# Recognizing a Charged and Hydrophobic Surface on a DUF1018 Protein

Hydrophobic side chains gain from being buried, while charged ones pay for leaving water unless they find a partner. A binder for the DUF1018 domain-containing protein of Hymenobacter must reconcile the two, because the site mixes leucines and aromatic rings with lysines and carboxylates, spread over helices and loops.

Target sequence: MNPIQPAQLKVLHLLLKECDLVEMKTTLVGSFTSHRATSSKDMTEYEAQCLVDYLKAEHNGRCKKMRGKIIHYLTLLGYVLNDQTPDWRRINEFVKAIGSNNPRKVQLNFLYHSELPKVVSQVEAMYKHEIKRLKP

The starting design is a helical minibinder of 74 residues: MTIEELLREMEKGPDNLIDLIDLYMEVEEVARQNPSEEEKEKIKKEVEKLLKKSGKKFIEELKEIEKEIEEEDE

This is the structural model for those sequences.
């Protein structure tokens, strides 16, 4: 059984931070090693890949919910094509330009899990403001 | 993954953060294969494109993670 690889260690720790699961690391390592280990360094390559795949799925699920809210509010604000599907070019231009909530100026799909809540709040507030403006 | 396969995947580019992370880890693996100077230059250009998508702090975050890994059992 090959030991955990350096690249796997980096991805594992990055995903734990991105999923807000750093405090659960010991528990997760234990679960994926049948309670043999408590340190990620003691995982096998296979066990580590299983945990990494689990965390990728967790990360995607958590991010998908928030990205969905951002897209939803922006479509309600008119960021749509003629067929009423999302206008991804305009959505990503907006996301890259939102200032302090996206200082890295990256597209929606490249926002970290930790960055998404502030963007959600911003677009929600924009929508609520626009609704108030239209219905005095 | 070979250097040629990596360069083809880098030209396509990642569509999200997770794919970007995976692709960057492949870059680290390929760098250990002693690429030619021409291959190094091509890889460097493509890494710069990845960093625009991830932001400049991505490499700094990886270095911080390396320190955390070293300190895990201390």
């Amino acid at each position: 059984m090959n030991p955990i690889q350096p690249a796997q260690l980096k991805v594992l720790h990055l995903l734990l931070k991105e999923c807000d699961l750093v405090e659960m690391k010991t528990t997760l390592v234990g679960s994926f090693t049948s309670h043999r280990a408590t340190s990620s360094k003691d995982m096998t390559e296979y066990e580590a890949q299983c945990l990494v795949d689990y965390l990728k799925a967790e990360h995607n699920g958590r991010c998908k919910k928030m990205r969905g809210k951002i897209i939803h509010y922006l479509t309600l604000l008119g960021y749509v094509l003629n067929d009423q599907t999302p206008d991804w070019r305009r959505i990503n231009e907006f996301v890259k330009a939102i200032g302090s909530n996206n200082p890295r100026k990256v597209q929606l799909n490249f926002l970290y899990h930790s960055e998404l809540p502030k963007v959600v709040s911003q677009v929600e507030a924009m929508y609520k403001h626009e609704i108030k403006r239209l219905k005095p | 993954m070979t250097i040629e396969e990596l360069l083809r995947e880098m030209e396509k580019g990642p569509d999200n953060l997770i794919d970007l992370i995976d692709l960057y880890m492949e870059v680290e693996e390929v760098a250990r294969q002693n690429p030619s100077e021409e291959e190094k230059e091509k890889i460097k250009k493509e890494v710069e494109k990845l960093l625009k998508k991830s932001g400049k702090k991505f490499i700094e975050e990886l270095k911080e993670i390396e320190k955390e890994i070293e300190e895990e059992d201390e």

All structures here are computed, and every change in binding is a model's prediction rather than a measurement. Each round makes replacements in the binder and is compared with the running best.

## 1. Positions 12 and 25

The round evaluates lysine 12 to arginine and methionine 25 to leucine. This binder is predicted to bind more strongly than the starting design, and both replacements are carried forward.

Position 12 makes no lasting contact before or after. In helix 2, Leu25 keeps methionine's packing on target Ala7 and Val11 and exchanges Lys10 for Gln8. The pose shifts: binder Ile21 and Tyr24 gain contacts with the same target helix, while Asp15 loses a backbone hydrogen bond to target Asn109. Branched leucine may fit this patch better, though its effect is not isolated.

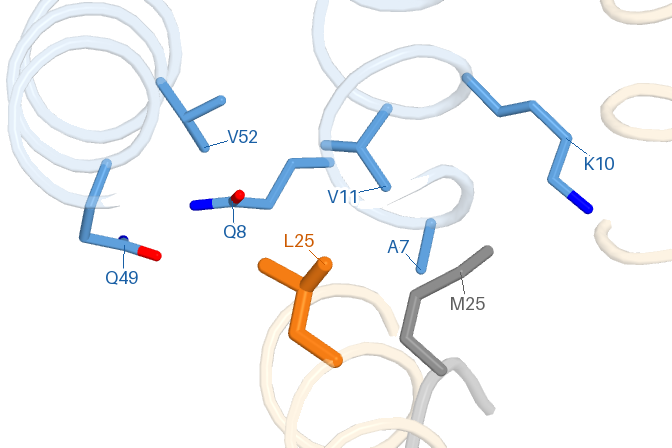
Methionine 25 to leucine near target Ala7, Gln8, Lys10 and Val11, with the old side chain gray, the new one orange and target residues blue. These views use one predicted model apiece and draw its polar contacts as dashes; the text follows the consensus of the predictions, so the two can differ.

## 2. Positions 28, 58 and 69

The binder is altered by glutamate 28 to tyrosine, phenylalanine 58 to tyrosine and isoleucine 69 to valine. Its predicted grip is greatly loosened.

The original residues rest on target Ala7, on Leu14, and on Leu9, Lys10 and His13, respectively. The variant has no reliable placement, so the loss cannot be traced to one replacement.

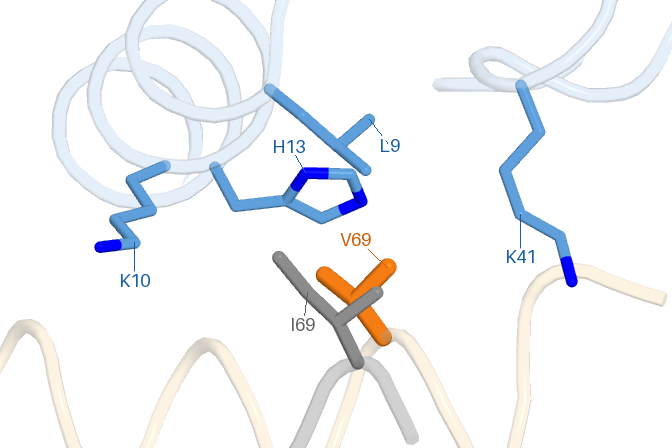
Isoleucine 69 to valine beside target Leu9, Lys10, His13 and Lys41.

## 3. Position 24

Binding is evaluated for tyrosine 24 to phenylalanine, which is predicted to hurt it severely.

Tyr24, in helix 2, lies against target Ala7 and Val11 and hydrogen-bonds to Lys10. Removing only its hydroxyl leaves the model unable to place the binder confidently, suggesting that this polar bond helps fix the ring on its hydrophobic patch.

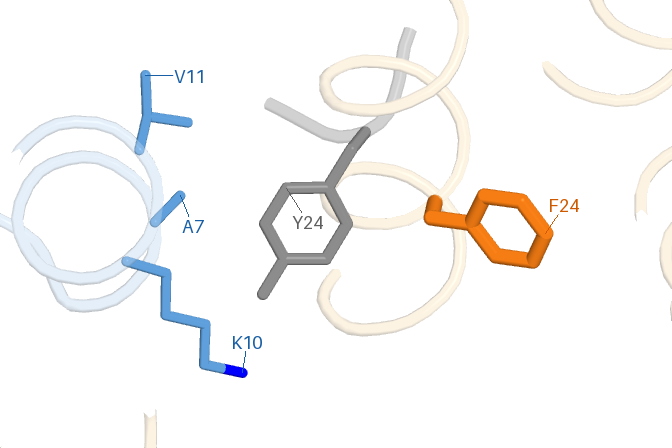
Tyrosine 24 to phenylalanine beside target Ala7, Lys10 and Val11.

## 4. Position 73

With aspartate 73 to methionine, the binder is expected to bind far more weakly than the running best.

Asp73, at the end of helix 4, forms a salt bridge with target Lys41. Methionine touches Lys41 and reaches Leu9 but cannot pair charges, and binder Leu25 loses target Gln8. Extra hydrophobic contact apparently does not repay the lost bridge.

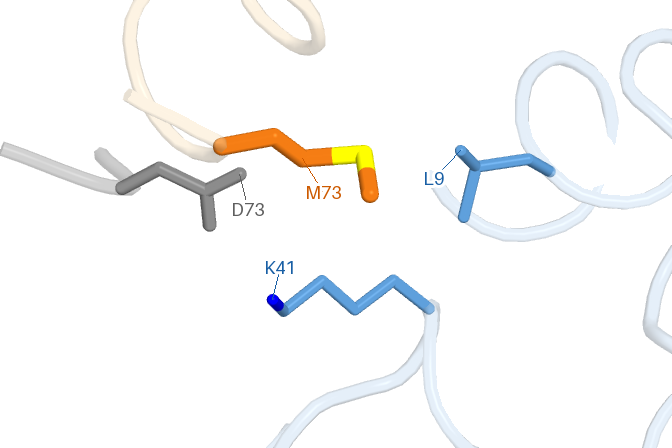
Aspartate 73 to methionine near target Leu9 and Lys41.

## 5. Position 69

Changing isoleucine 69 to leucine leaves the modelled grip about as it was, and the running best stands.

Leucine retains target Leu9 and His13, gives up Lys10 and adds a backbone hydrogen bond to Lys41. This helix 4 position seems to accept either aliphatic shape.

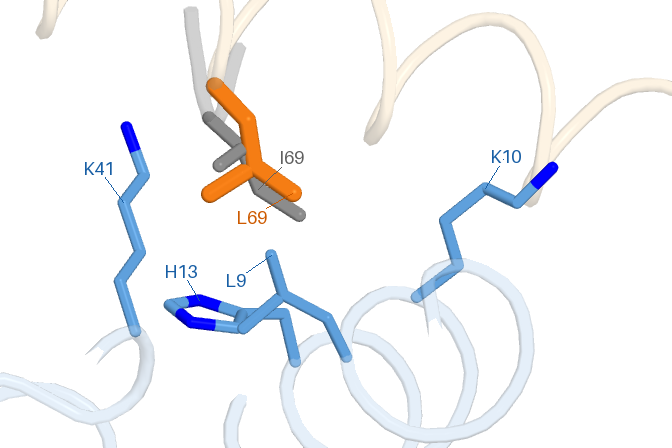
Isoleucine 69 to leucine among target Leu9, Lys10, His13 and Lys41.

## 6. Positions 16, 62 and 72

Binding is evaluated for asparagine 16 to methionine, leucine 62 to tryptophan and glutamate 72 to tyrosine, which together sharply hurt predicted binding.

Beforehand, Asn16 touches target Asn109, Leu62 sits against Lys10 and Leu14, and Glu72 pairs with Lys25. No dependable complex emerges afterward. Crowding by tryptophan and loss of the ion pair are both plausible causes.

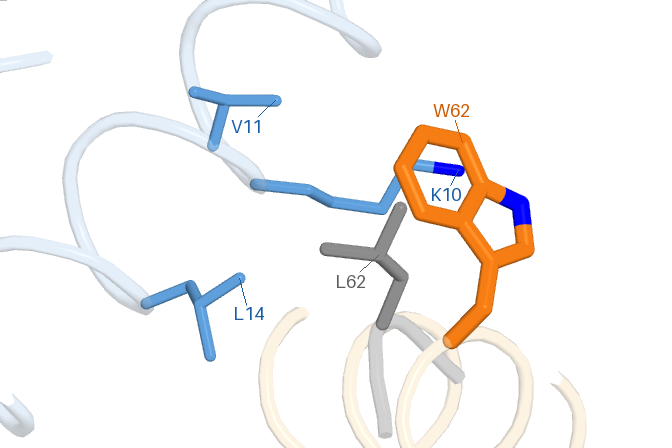
Leucine 62 to tryptophan, overlaid on the earlier pose, with target Lys10, Val11 and Leu14.

## 7. Positions 18, 21 and 28

The round evaluates isoleucine 18 to methionine, isoleucine 21 to arginine and glutamate 28 to alanine. Computed binding is much weaker than for the running best.

These helix 2 residues originally meet target Lys56, Val11 and Ala7, respectively, and the variant's position is uncertain. Putting arginine's charge against valine may be costly, but the replacements cannot be separated.

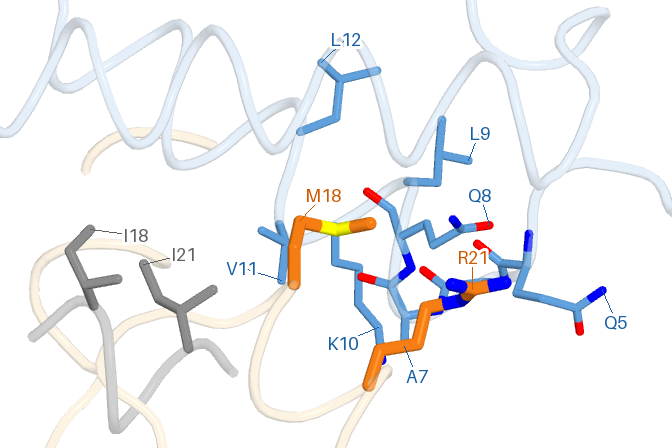
Isoleucine 18 to methionine and isoleucine 21 to arginine, overlaid on the earlier pose, with target Gln5 through Leu12.

## 8. Position 16

The binder is altered by asparagine 16 to tryptophan. Its predicted grip is loosened.

This loop residue moves from target Asn109 to Phe110, and the pose shifts. Binder Asp15 gains hydrogen bonds to target His59 and Asn60, but Pro14 leaves Phe110 and Leu17 loses its backbone hydrogen bond with Asn109. The large ring probably disturbs the fit between the two loops.

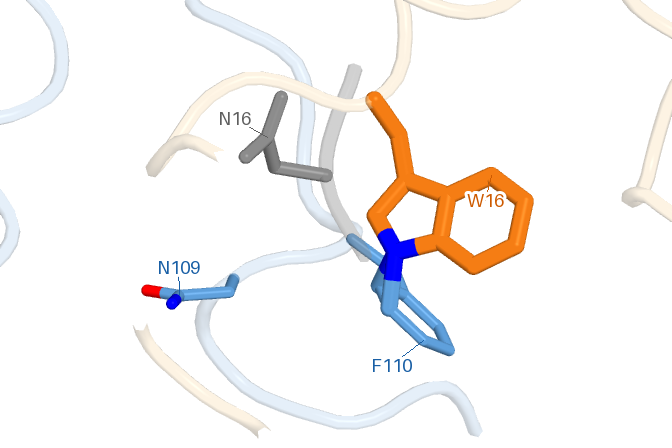
Asparagine 16 to tryptophan beside target Asn109 and Phe110.

## 9. Position 28

Binding is evaluated for glutamate 28 to arginine, which hurts it greatly in the prediction.

Both side chains touch target Ala7, so contacts do not explain the result. Charge may: target Lys10, the partner of Glu28 in the starting design, could repel arginine.

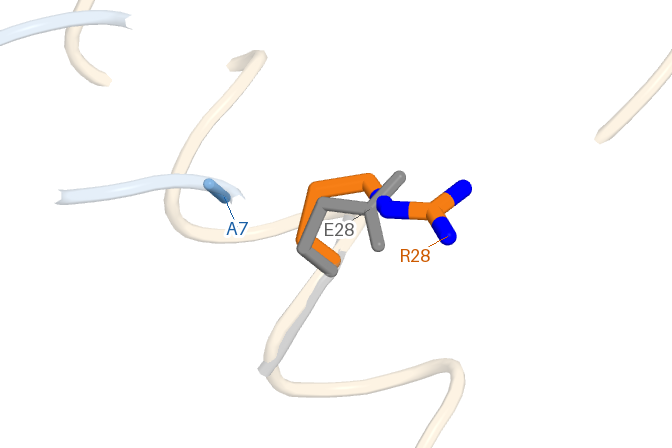
Glutamate 28 to arginine next to target Ala7.

## 10. Position 61

With glutamate 61 to arginine, the binder is predicted to bind more strongly and becomes the running best.

Glu61, in helix 4, hydrogen-bonds to target Tyr112. Arginine gives up that bond but still touches the ring, lies against Leu14 and forms a salt bridge with Glu18. Elsewhere, binder Phe58 leaves target Leu14 and Arg32 gains a hydrogen bond to Gln5. A long aliphatic stem with a positive tip seems well matched to a leucine beside a carboxylate.

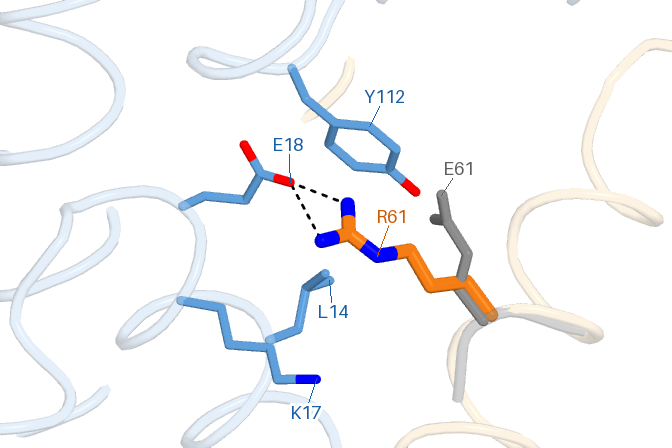
Glutamate 61 to arginine among target Leu14, Lys17, Glu18 and Tyr112.

## 11. Position 17

The binder is altered by leucine 17 to phenylalanine, which loosens its modelled grip.

Leu17, early in helix 2, nestles against target Phe110 and Tyr112. Phenylalanine keeps Tyr112 and the backbone bond to Asn109 but trades Phe110 for Leu14 and His59. Binder Arg61 loses target Leu14 and Arg32 loses its bond to Gln5, so the ring may disrupt more than it adds.

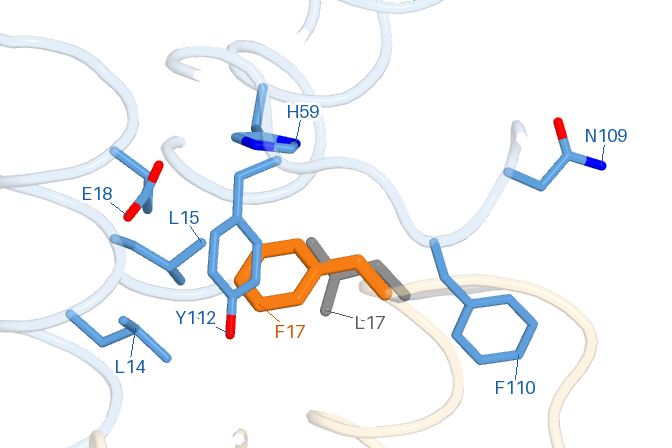
Leucine 17 to phenylalanine near target Leu14, His59, Asn109, Phe110 and Tyr112.

## 12. Positions 16 and 61

Binding is evaluated for asparagine 16 to serine and arginine 61 to leucine, a pair predicted to hurt it badly.

Leucine preserves packing on target Leu14 and Tyr112 but forfeits the Glu18 salt bridge. Serine only grazes target Asn109 and Phe110, and binder Leu17 loses its contacts with both. Either disturbance could contribute.

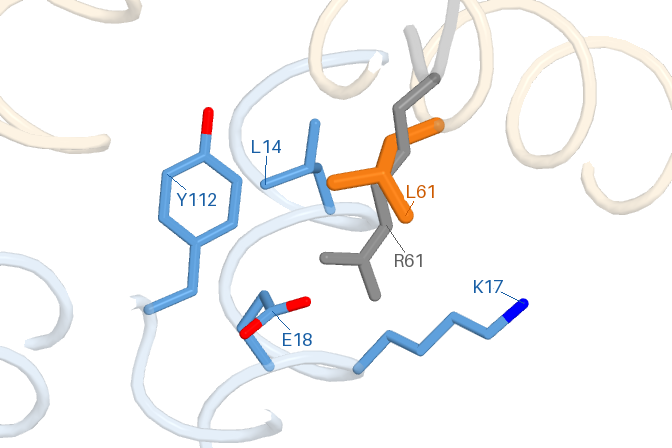
Arginine 61 to leucine among target Leu14, Lys17, Glu18 and Tyr112.

## 13. Position 22

The round evaluates aspartate 22 to tyrosine. This binder is expected to bind far more weakly than the running best.

Asp22 links helix 2 to target Lys56 through a salt bridge. With tyrosine, no convincing arrangement is found, perhaps because the charge is gone, the ring is too bulky, or both.

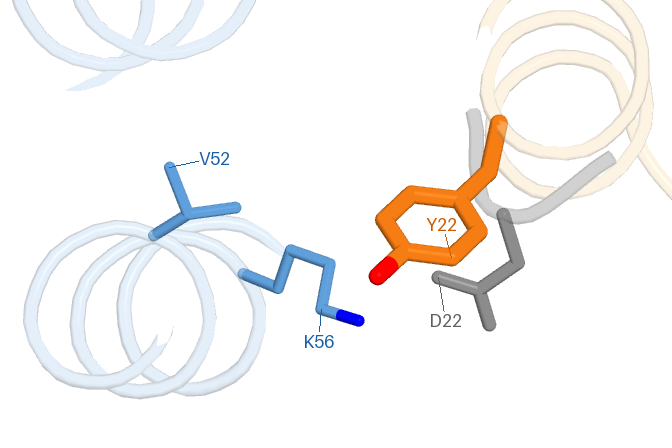
Aspartate 22 to tyrosine, overlaid on the earlier pose, with target Val52 and Lys56.

## 14. Positions 16, 54 and 74

The binder is altered by asparagine 16 to aspartate, serine 54 to tyrosine and glutamate 74 to glutamine. Its computed grip is essentially unchanged, and none is adopted.

Aspartate, shaped like asparagine, keeps target Asn109. Tyr54 adds contact with target Phe110 for no net benefit, and position 74 remains unengaged.

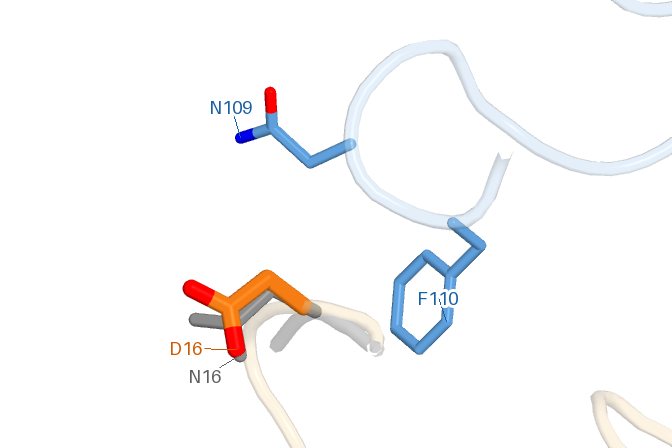
Asparagine 16 to aspartate beside target Asn109 and Phe110.

## 15. Positions 15 and 57

Binding is evaluated for aspartate 15 to asparagine and lysine 57 to arginine, which hurt predicted binding.

Asn15 settles onto target Phe110, which aspartate only brushes, while position 57 leaves target Arg104 and scarcely reaches Tyr112. Binder Pro14 loses Phe110, and the Leu17 backbone bond to Asn109 disappears. As in round 8, disturbed loop contacts may outweigh the new packing.

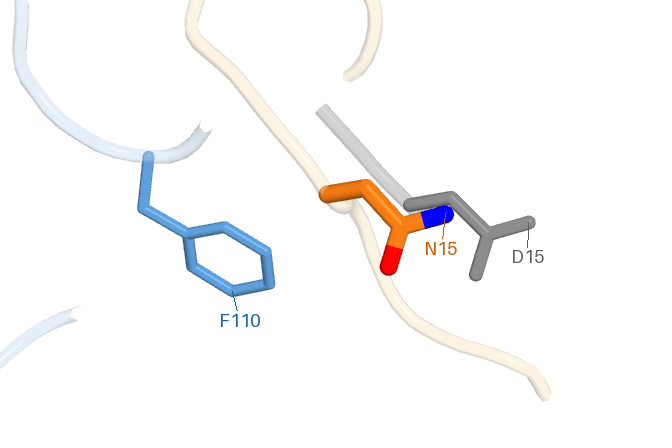
Aspartate 15 to asparagine next to target Phe110.

## 16. Positions 16 and 17

With asparagine 16 to aspartate and leucine 17 to phenylalanine, the binder is predicted to bind more weakly than the running best.

Asp16 retains target Asn109. Phe17 again exchanges target Phe110 for Leu14 and His59, and now also lacks the backbone bond. Since phenylalanine alone lowers predicted binding, it is the likelier cause.

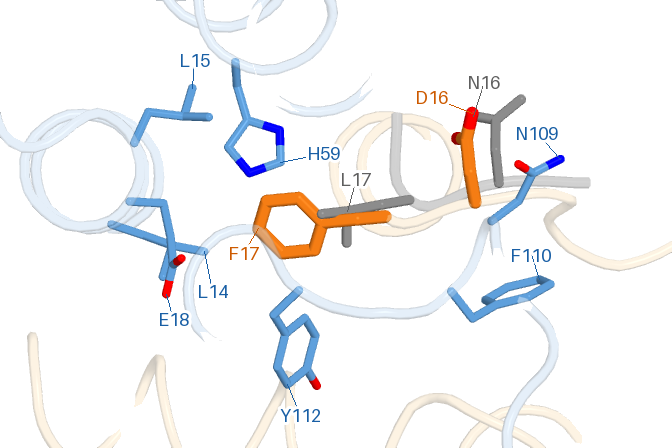
Leucine 17 to phenylalanine and asparagine 16 to aspartate near target Leu14, His59, Asn109, Phe110 and Tyr112.

## 17. Positions 55, 69 and 74

The binder is altered by glycine 55 to aspartate, isoleucine 69 to valine and glutamate 74 to glutamine. Its predicted grip is tightened, and all three are carried forward.

Gly55, in the loop before helix 4, has no stable contact, whereas aspartate meets target Arg104 and Val106 and forms a salt bridge with the arginine. Val69 keeps target Leu9 and His13 but drops Lys10, and position 74 stays free. The new bridge is a plausible source of the gain, though it is not tested alone.

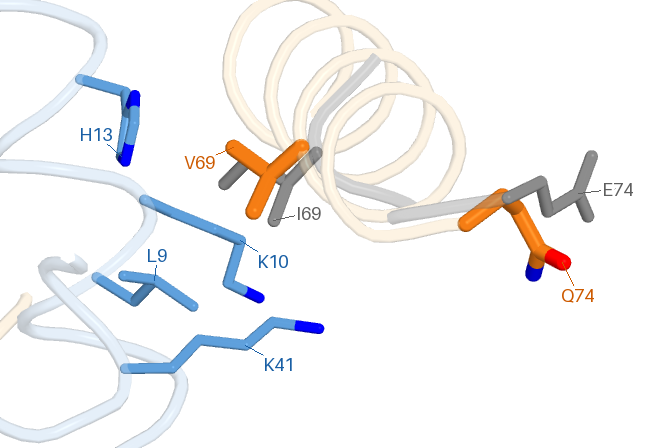
Isoleucine 69 to valine and glutamate 74 to glutamine, with target Leu9, Lys10, His13 and Lys41.

## 18. Positions 18, 54 and 58

Binding is evaluated for isoleucine 18 to leucine, serine 54 to threonine and phenylalanine 58 to tyrosine, which are predicted to hurt it severely.

Before the change, Ile18 contacts target Lys56, Ser54 contacts Phe110, and Phe58 skims Leu14 and Tyr112. Despite such modest chemical changes, the variant cannot be placed reliably. Tyr58 also appears in round 2, making it a suspect, but the contacts offer no explanation.

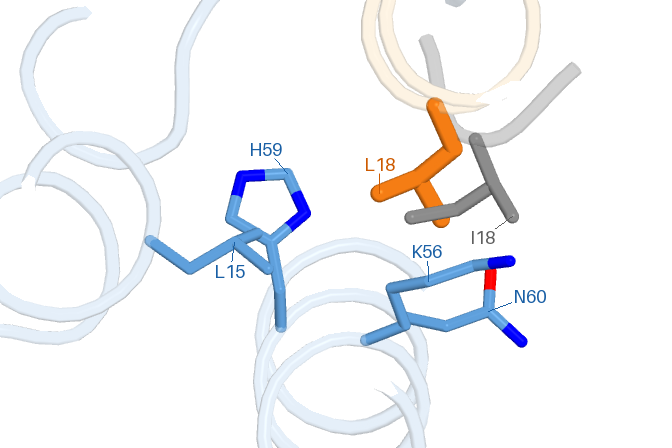
Isoleucine 18 to leucine near target Leu15, Lys56, His59 and Asn60.

## 19. Positions 17, 57 and 62

The round evaluates leucine 17 to glutamate, lysine 57 to glycine and leucine 62 to isoleucine. Modelled binding falls far below that of the running best.

Glu17 stays against target Phe110 and Tyr112 and pairs with Arg104, but loses the backbone bond to Asn109. Position 57 lets go of target Arg104, and position 62 of Lys10 and Leu14. The pose shifts, parting binder Ile21 from target Val11 and Tyr24 from Ala7. One new salt bridge seems unable to offset such widespread loss.

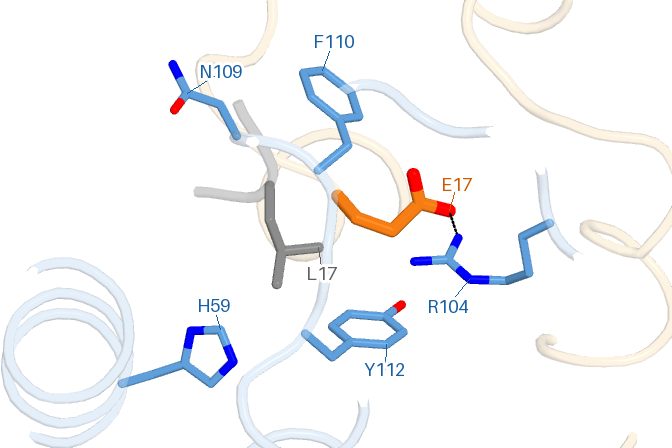
Leucine 17 to glutamate among target His59, Arg104, Asn109, Phe110 and Tyr112.

## What the target asks of a binder

The overall best design comes from round 17 and is predicted to bind far more strongly than the start, with a confidently modelled interface. It carries Arg12, Leu25, Asp55, Arg61, Val69 and Gln74.

Final sequence: MTIEELLREMERGPDNLIDLIDLYLEVEEVARQNPSEEEKEKIKKEVEKLLKKSDKKFIERLKEIEKEVEEEDQ

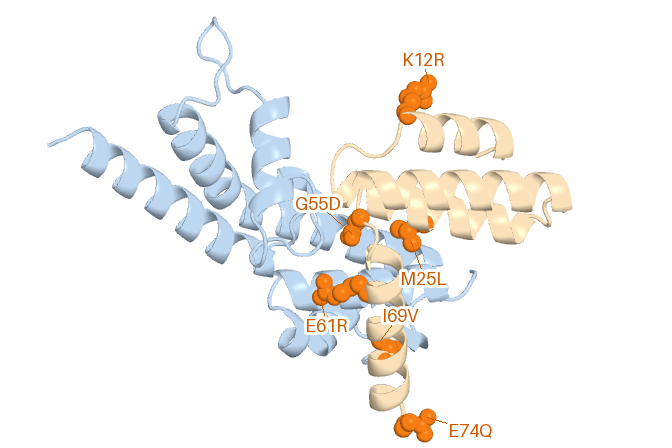
The final complex, with the target pale blue, the binder pale orange and side chains that differ from the start as orange spheres.

The predictions favor medium aliphatic side chains at binder positions 21, 25, 62, 65 and 69, covering the target helix from Ala7 to Leu15, with some latitude at 69. Binder Tyr24 adds packing there and a hydroxyl for target Lys10. At target Asn109, Phe110 and Tyr112, they favor leucine at binder position 17, with its backbone bond intact, beside asparagine or aspartate at 16.

Around this core, the favored charges are complementary: binder Asp22 with target Lys56, Arg61 with Glu18, and Asp73 with Lys41. Binder Asp55, Glu68 and Glu72 likewise pair with target Arg104, Lys17 and Lys25, although their individual contributions are untested.

The predictions argue against tryptophan at binder position 16, phenylalanine at 17 or 24, arginine at 28, and trading the carboxylates at 22 and 73 for larger neutral side chains.